User: Which surface of this Strongyloidea thioredoxin does the nanobody cover?

Target: VIVSVIQVINSTSPVVVDFHADWCGPCRTLGPRLEEKVSGRNGAVLMAKINIDQAGELAMDYGVTAVPTVMSFKNGERIGMFTGVISDDEIDDFLDDAVNH

Starting nanobody: QVQLQESGGGLEQPGGSLRLSCATSGVTRPPEAMGWYRQAPGKQRELVATFFLDGRTNYADFVEGRFTISRDNAKNTVYLQMNGLRPEDTAVYYCHAALLNPPLGLVLLYWGQGTQVTVSS

Backbone model:
Amino acid sequence: VIVSVIQVINSTSPVVVDFHADWCGPCRTLGPRLEEKVSGRNGAVLMAKINIDQAGELAMDYGVTAVPTVMSFKNGERIGMFTGVISDDEIDDFLDDAVNH
Amino acid sequence: QVQLQESGGGLEQPGGSLRLSCATSGVTRPPEAMGWYRQAPGKQRELVATFFLDGRTNYADFVEGRFTISRDNAKNTVYLQMNGLRPEDTAVYYCHAALLNPPLGLVLLYWGQGTQVTVSS
């Protein structure tokens, strides 16, 4: 049973959502780096992955026009967003912003 | 600049056939993926079929072997052959293309305007 993405996005904890596809080369580069950095924050931020081939309407609802797209949320409101593969420092800044607000 | 043009929709009887076409223009490299989604009134848009650059295909379970996706690389066109049509196949069918942009390190997602398929009950 898959927990609703909407329930995850509405979490009071910061959530990072990775919109991706299996055929997306840049997604395969970004995903593991993002996962590693989220894991290293010991639960301060939650992570969800959305495969756009399986949840295309959800991706459209959130305005996703490119992959990878990563969004951060807190209390159901989007805090930030980036597209494409960005640097480790930029990912760290993105995650820190989400954790700190 | 990138444009997707669907055609081939229309009215058909149950058990009938239609062939949808989607031509792409404005592309500088073959799409990583092309395919079809559909949206029936009051329902969410759902994946129907995908044709990948490497020749693999993927179909939604509800297709049940009735539809076939194919691609003509020379014409930059993808086709959906729809056989054994049922009233529940009634929907707007949207062409979809995914284009790699290596300088930007991402894949851009494009949609067509849709073509109506109606299967009488």

Model: It covers a largely hydrophobic patch around the target's Trp23, Cys24 and Pro26, extending to Ile52, Glu57, Met60 and the stretches Thr65 to Val67 and Thr83 to Val85. The nanobody's CDR3 lies across it, with help from CDR1, CDR2 and the framework. Numbering is sequential along each chain and follows no antibody scheme. All structures and binding changes here are computed predictions, not observations. Each design is compared with the reference, the best so far, which is initially the starting nanobody.

User: What does V107W in CDR3 do?

Model: It is expected to reduce affinity sharply. The binder's Val107 nestles against the target's Trp23, Cys24, Pro26 and Val67, with a backbone hydrogen bond to Val67. Tryptophan yields no reliable pose, probably because its large ring cannot fit there.

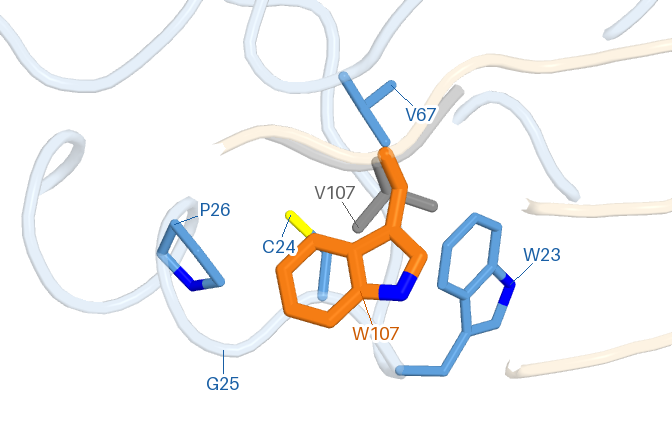
Close-up of V107W near the target's Trp23, Cys24, Pro26 and Val67, with the old side chain gray, the new one orange and target residues blue. In every panel, a dashed line is a polar contact in that particular model; only those that persist from model to model count as bonds in the text.

User: And V107L?

Model: This design underperforms in silico, and its placement is uncertain. Leucine is hydrophobic like valine but reaches farther, so the space beside the target's Trp23 and Cys24 may be shallow.

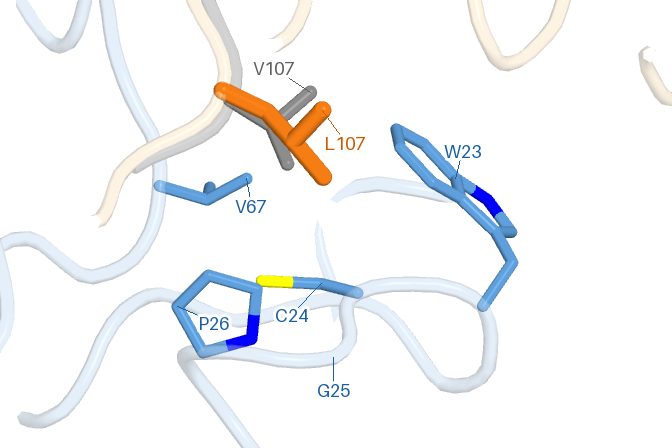
V107L beside the target's Trp23, Cys24, Pro26 and Val67.

User: What about F52Y+L106I, in CDR2 and CDR3?

Model: Predicted affinity is essentially unchanged. The binder's Tyr52 rests against the target's Trp23 as phenylalanine does. Ile106 keeps leucine's contact with the target's Ala66 but loses Thr83 and Gly84, suggesting that hydrophobic contact with those residues adds little. The starting nanobody remains the reference.

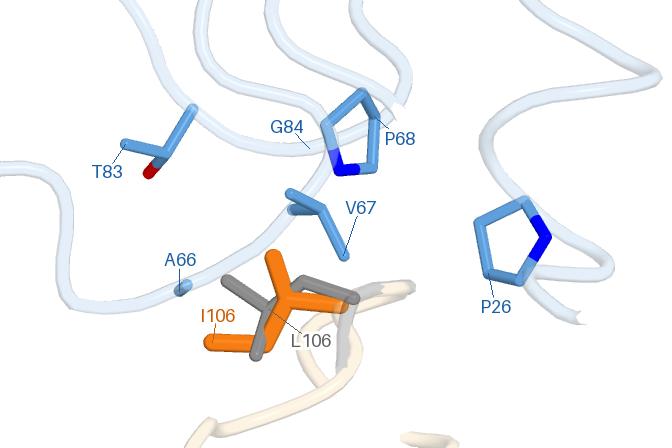
L106I near the target's Ala66, Thr83 and Gly84.

User: How does A98L+V107L fare?

Model: It underperforms badly in silico, with no dependable binding arrangement. In the reference, the binder's Ala98 and Val107 both touch the target's Trp23, so enlarging both may crowd that ring. The drop exceeds that of V107L alone, implicating A98L at least in this pairing.

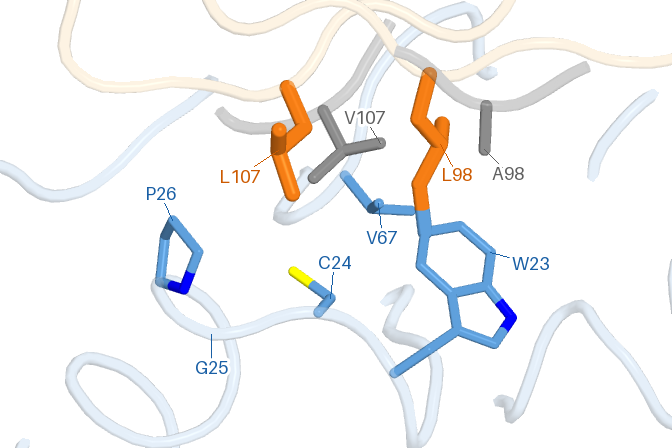
A98L+V107L around the target's Trp23, Cys24 and Pro26.

User: What happens with E32D in CDR1?

Model: The substitution is expected to reduce affinity, and the pose becomes uncertain. The binder's Glu32 only grazes the target's Trp23, and aspartate keeps its charge on a shorter side chain. The contacts do not explain the loss.

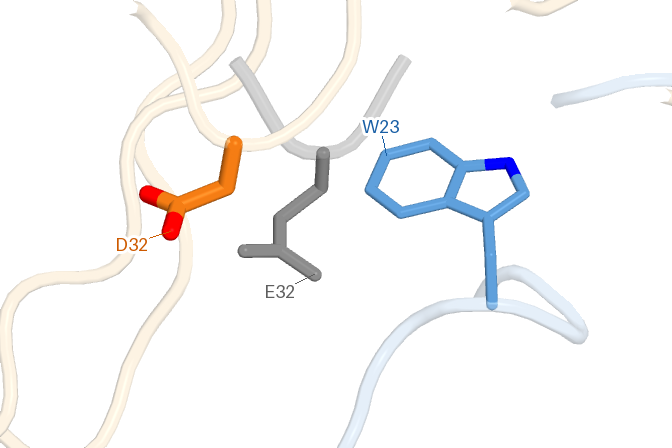
E32D next to the target's Trp23.

User: And F52W?

Model: A large reduction in affinity is expected. The binder's Phe52 leans on the target's Trp23, whereas the tryptophan version cannot be placed with confidence. Since tyrosine is accommodated, the wider double ring is the likely difficulty.

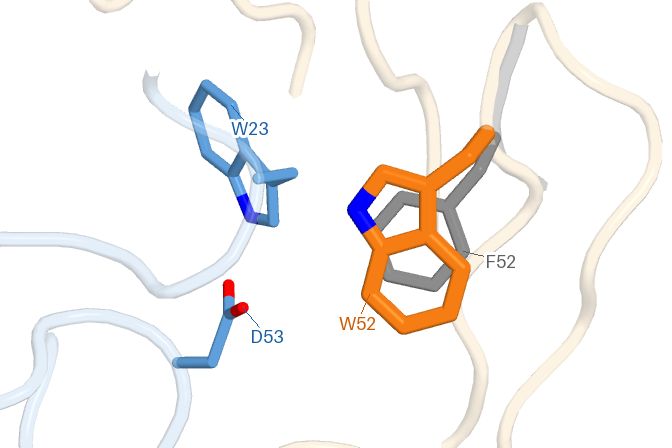
F52W near the target's Trp23 and Asp53.

User: What does L100F in CDR3 change?

Model: It performs on par with the reference in silico. Phenylalanine takes over leucine's contact with the target's Pro26, and the binder's Glu32 settles closer to Trp23. Aromatic rings often pair well with proline, but here that brings no clear advantage.

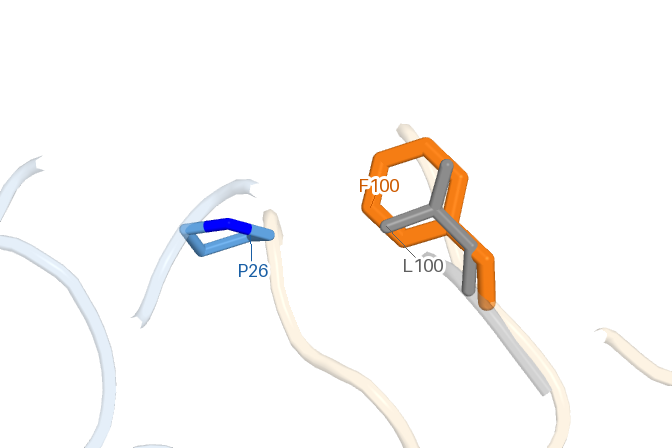
L100F beside the target's Pro26.

User: How about V107A+L109F, both in CDR3?

Model: Affinity is expected to stay about level. The binder's Ala107 keeps the Trp23 contact and the backbone bond to Val67, but no longer fills the space against Cys24, Pro26 and Val67. Phe109 retains leucine's contacts with the target's Ile52, Thr65, Ala66 and Val67, including a backbone bond to Thr65, and adds Val64.

Elsewhere, the binder's Glu32 gains contact with Trp23, Tyr37 meets Met60, and the Leu47 backbone bonds to Glu57, while its Ala33, Gln44 and Leu100 lose their contacts. Gains and losses may cancel, and the reference stays.

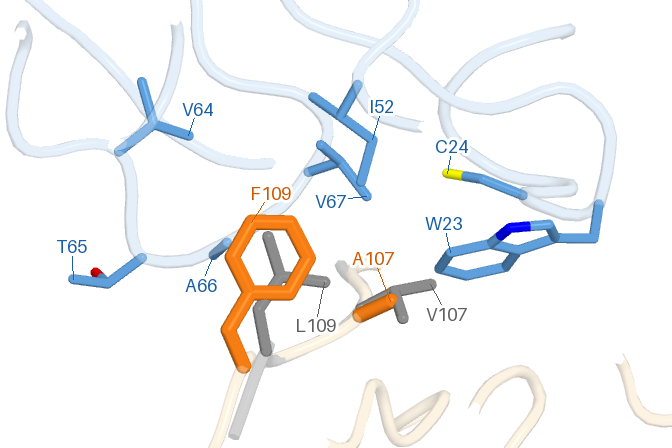
V107A+L109F among the target's Trp23, Ile52 and Val64 to Val67.

User: And V107I+L109I?

Model: This pair is expected to reduce affinity greatly, and no trustworthy pose emerges. Isoleucine adds bulk at binder position 107 and moves the branch nearer the backbone at 109. Either could disturb the backbone bonds to the target's Val67 and Thr65, but their effects cannot be separated.

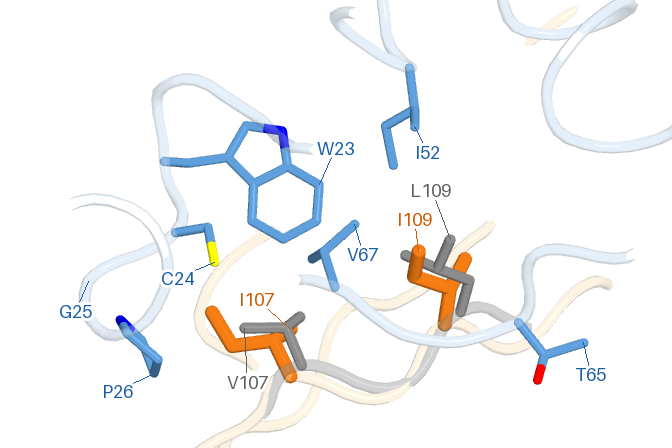
V107I+L109I near the target's Trp23, Ile52, Thr65 and Val67.

User: What is the result for L100I?

Model: It underperforms in silico and leaves the binding geometry unresolved. Both leucine and phenylalanine at this binder position reach the target's Pro26. Isoleucine's earlier branching may suit that contact, or the loop's shape, less well.

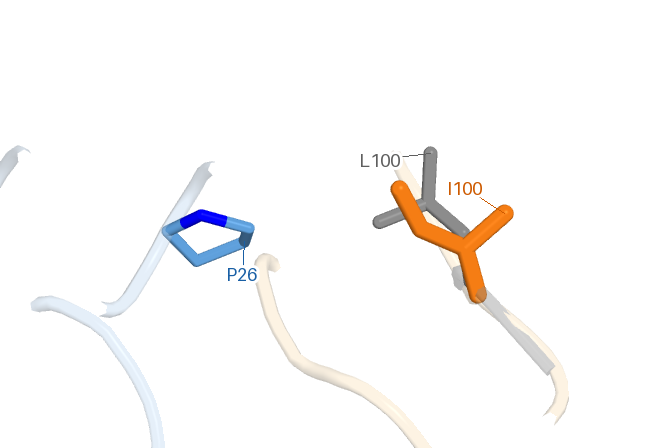
L100I next to the target's Pro26.

User: What about L109Y?

Model: Affinity is expected to fall steeply, with no credible pose. The binder's Leu109 occupies a mostly nonpolar site by the target's Ile52, Ala66 and Val67. Tyrosine's hydroxyl may lack room or a partner there. Phenylalanine is tolerated, but alongside V107A, so the comparison does not isolate the hydroxyl.

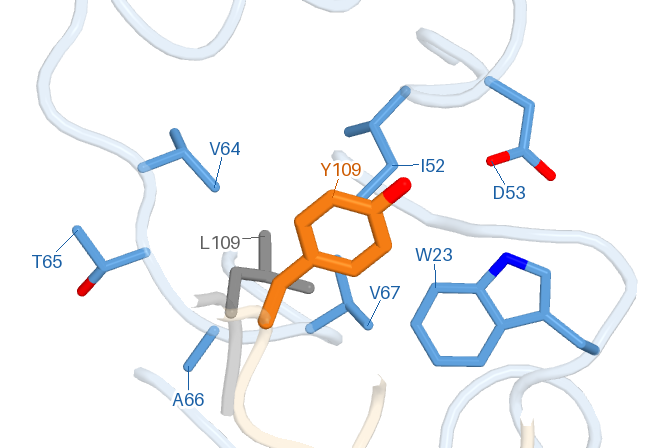
L109Y by the target's Ile52 and Val64 to Val67.

User: How does G105M+L109I in CDR3 compare?

Model: It underperforms the reference in silico, and its position on the target is unclear. The binder's Gly105 lightly brushes the target's Pro26, Pro68, Gly84 and Val85. Methionine could crowd them or restrict the loop, while Ile109 could fit poorly beside Thr65. Neither can be singled out.

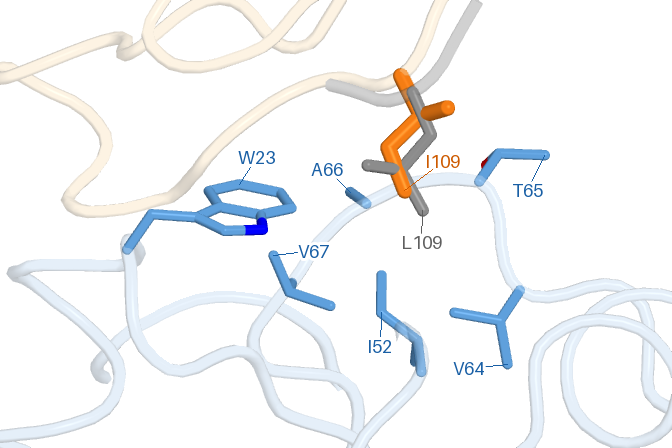
L109I near the target's Ile52, Thr65, Ala66 and Val67.

User: And L100Y?

Model: No appreciable change in affinity is expected. Tyrosine maintains the contact with the target's Pro26, while the binder's Glu32 gains contact with Trp23 and its Tyr37 with Gly56. As with phenylalanine, a ring appears acceptable without being better.

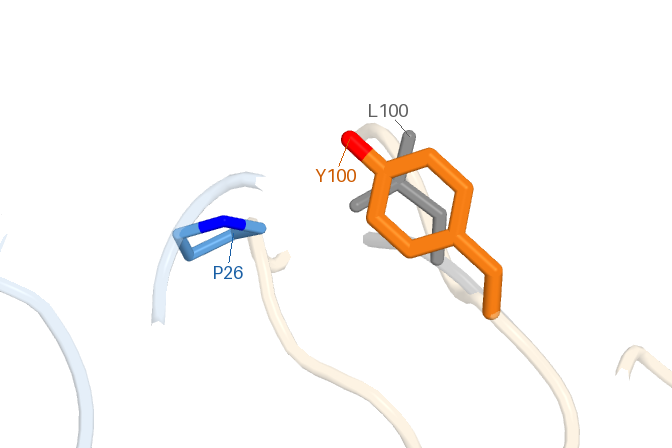
L100Y beside the target's Pro26.

User: What does F52L+L109M do?

Model: It roughly matches the reference in silico. The binder's Leu52 still touches the target's Trp23, so an aromatic ring seems dispensable there. Flexible Met109 keeps Ile52, Ala66 and Thr65, including the backbone bond, and adds Trp23 and Val64. It loses Val67, against which the binder's Val107 also stops packing. Neither substitution is carried forward.

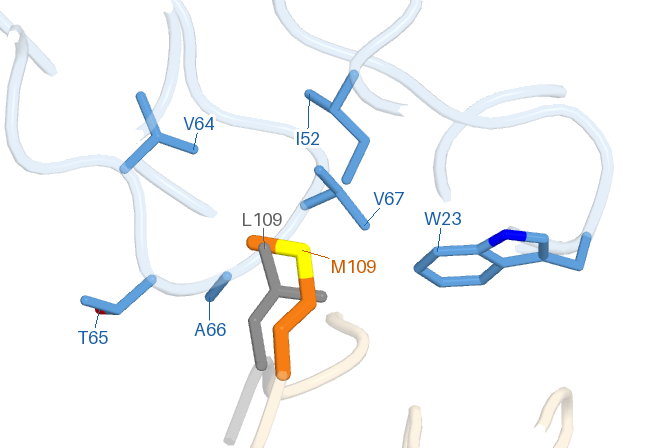
L109M among the target's Trp23, Ile52 and Val64 to Val67.

User: What about L106W?

Model: This is expected to reduce affinity, and the complex cannot be modelled reliably. The binder's Leu106 lies against the target's Ala66, Thr83 and Gly84, where tryptophan may be too bulky.

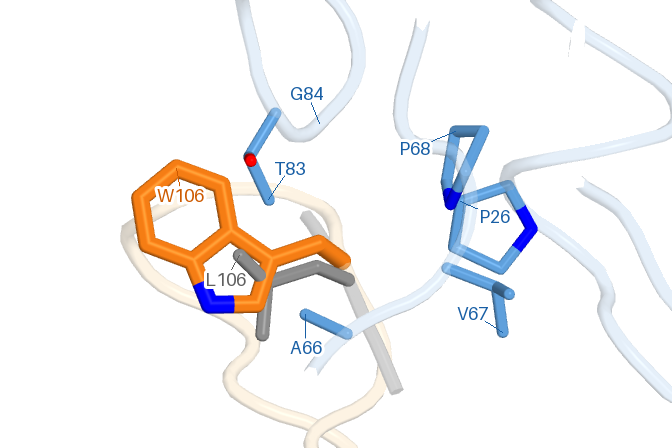
L106W near the target's Ala66, Thr83 and Gly84.

User: And L106Q?

Model: It is expected to enhance affinity greatly. Glutamine trades leucine's hydrophobic contacts for a hydrogen bond to the target's Thr83. This part of the site seems to reward a polar partner, which neither leucine nor isoleucine supplies. The binder's Val107 loses its packing against Val67 but keeps the backbone bond. L106Q becomes the reference.

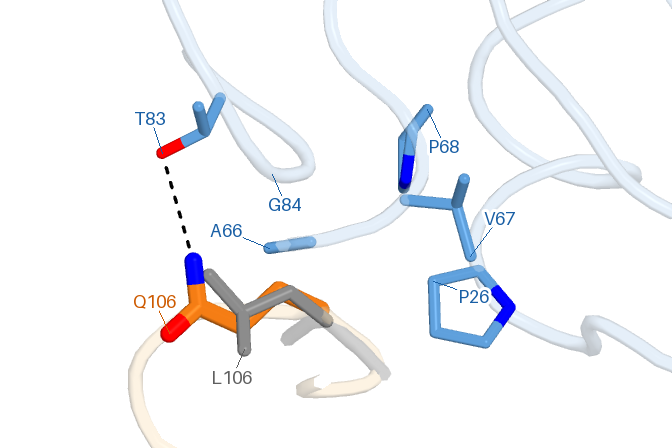
L106Q beside the target's Ala66, Thr83 and Gly84.

User: How does V107Y fare on that background?

Model: It underperforms by a wide margin in silico. Tyrosine preserves valine's contacts with the target's Trp23, Cys24 and Pro26 and the backbone bond to Val67, but the binder's Leu100 loses Pro26. The ring may displace that neighbor, although the contacts alone hardly explain so large a drop. Valine stays.

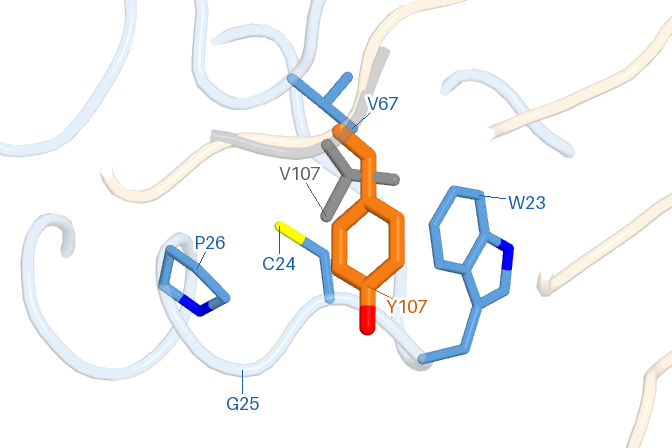
V107Y against the target's Trp23, Cys24, Pro26 and Val67.

User: What about A33R+L108E, in CDR1 and CDR3?

Model: The design outperforms the reference in silico. The binder's Arg33 keeps alanine's contact with the target's Trp23 and reaches Asp53 to form a salt bridge. Glu108, like leucine, only skims the target's Thr65 and Ala66. The salt bridge is a plausible source of the gain, but neither substitution is assessed alone. Both are carried forward.

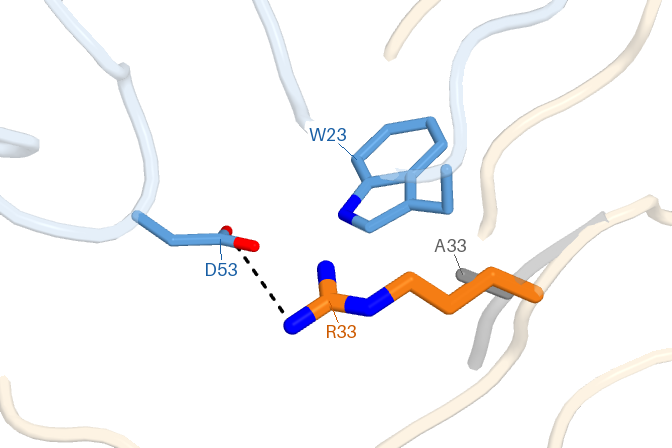
A33R near the target's Trp23 and Asp53.

User: Which design is best overall?

Model: A33R+L106Q+L108E, which far outperforms the starting nanobody in silico and has a confidently predicted interface. In that complex, the binder's Gln106 also touches the target's Ala66, and Gly105 forms a backbone hydrogen bond with Val85.

Final nanobody: QVQLQESGGGLEQPGGSLRLSCATSGVTRPPERMGWYRQAPGKQRELVATFFLDGRTNYADFVEGRFTISRDNAKNTVYLQMNGLRPEDTAVYYCHAALLNPPLGQVELYWGQGTQVTVSS

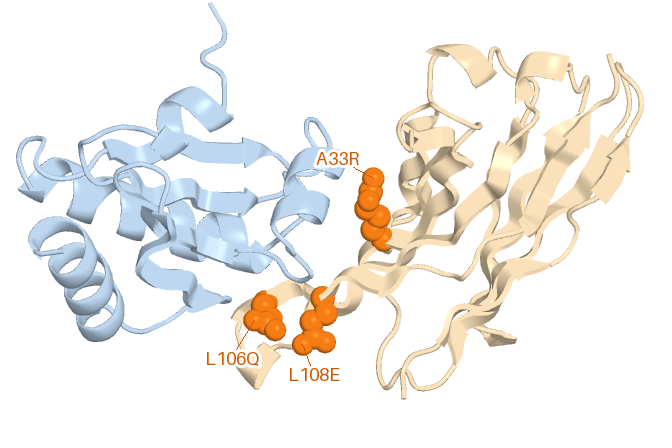
The whole final complex, with the target pale blue, the binder pale orange and the side chains that differ from the start as orange spheres.

User: What does this target want from a binder?

Model: The predictions favor a snug hydrophobic center with polar partners around it. CDR3 carries the interface, with backbone bonds from binder positions 105, 107 and 109 to the target's Val85, Val67 and Thr65. Position 107 needs a small side chain such as valine. Position 109 suits leucine, with methionine or phenylalanine tolerated in particular pairings.

Around the target's Trp23, the predictions favor keeping the binder's Ala98 and a moderately sized hydrophobic residue at 52. Leucine, phenylalanine or tyrosine at 100 can cover Pro26, while the framework's Gln44 and Arg45 meet the target's Glu57 and Met60.

The clearest predicted gain comes from glutamine at 106, hydrogen bonding to the target's Thr83. Arginine at 33, facing Asp53, is also favored in combination with Glu108.

The predictions argue against anything larger than valine at 107, tryptophan at 52 or 106, tyrosine at 109, isoleucine at 100 and aspartate at 32. Leu98, Met105 and Ile109 appear only in unfavorable combinations, so they warrant caution.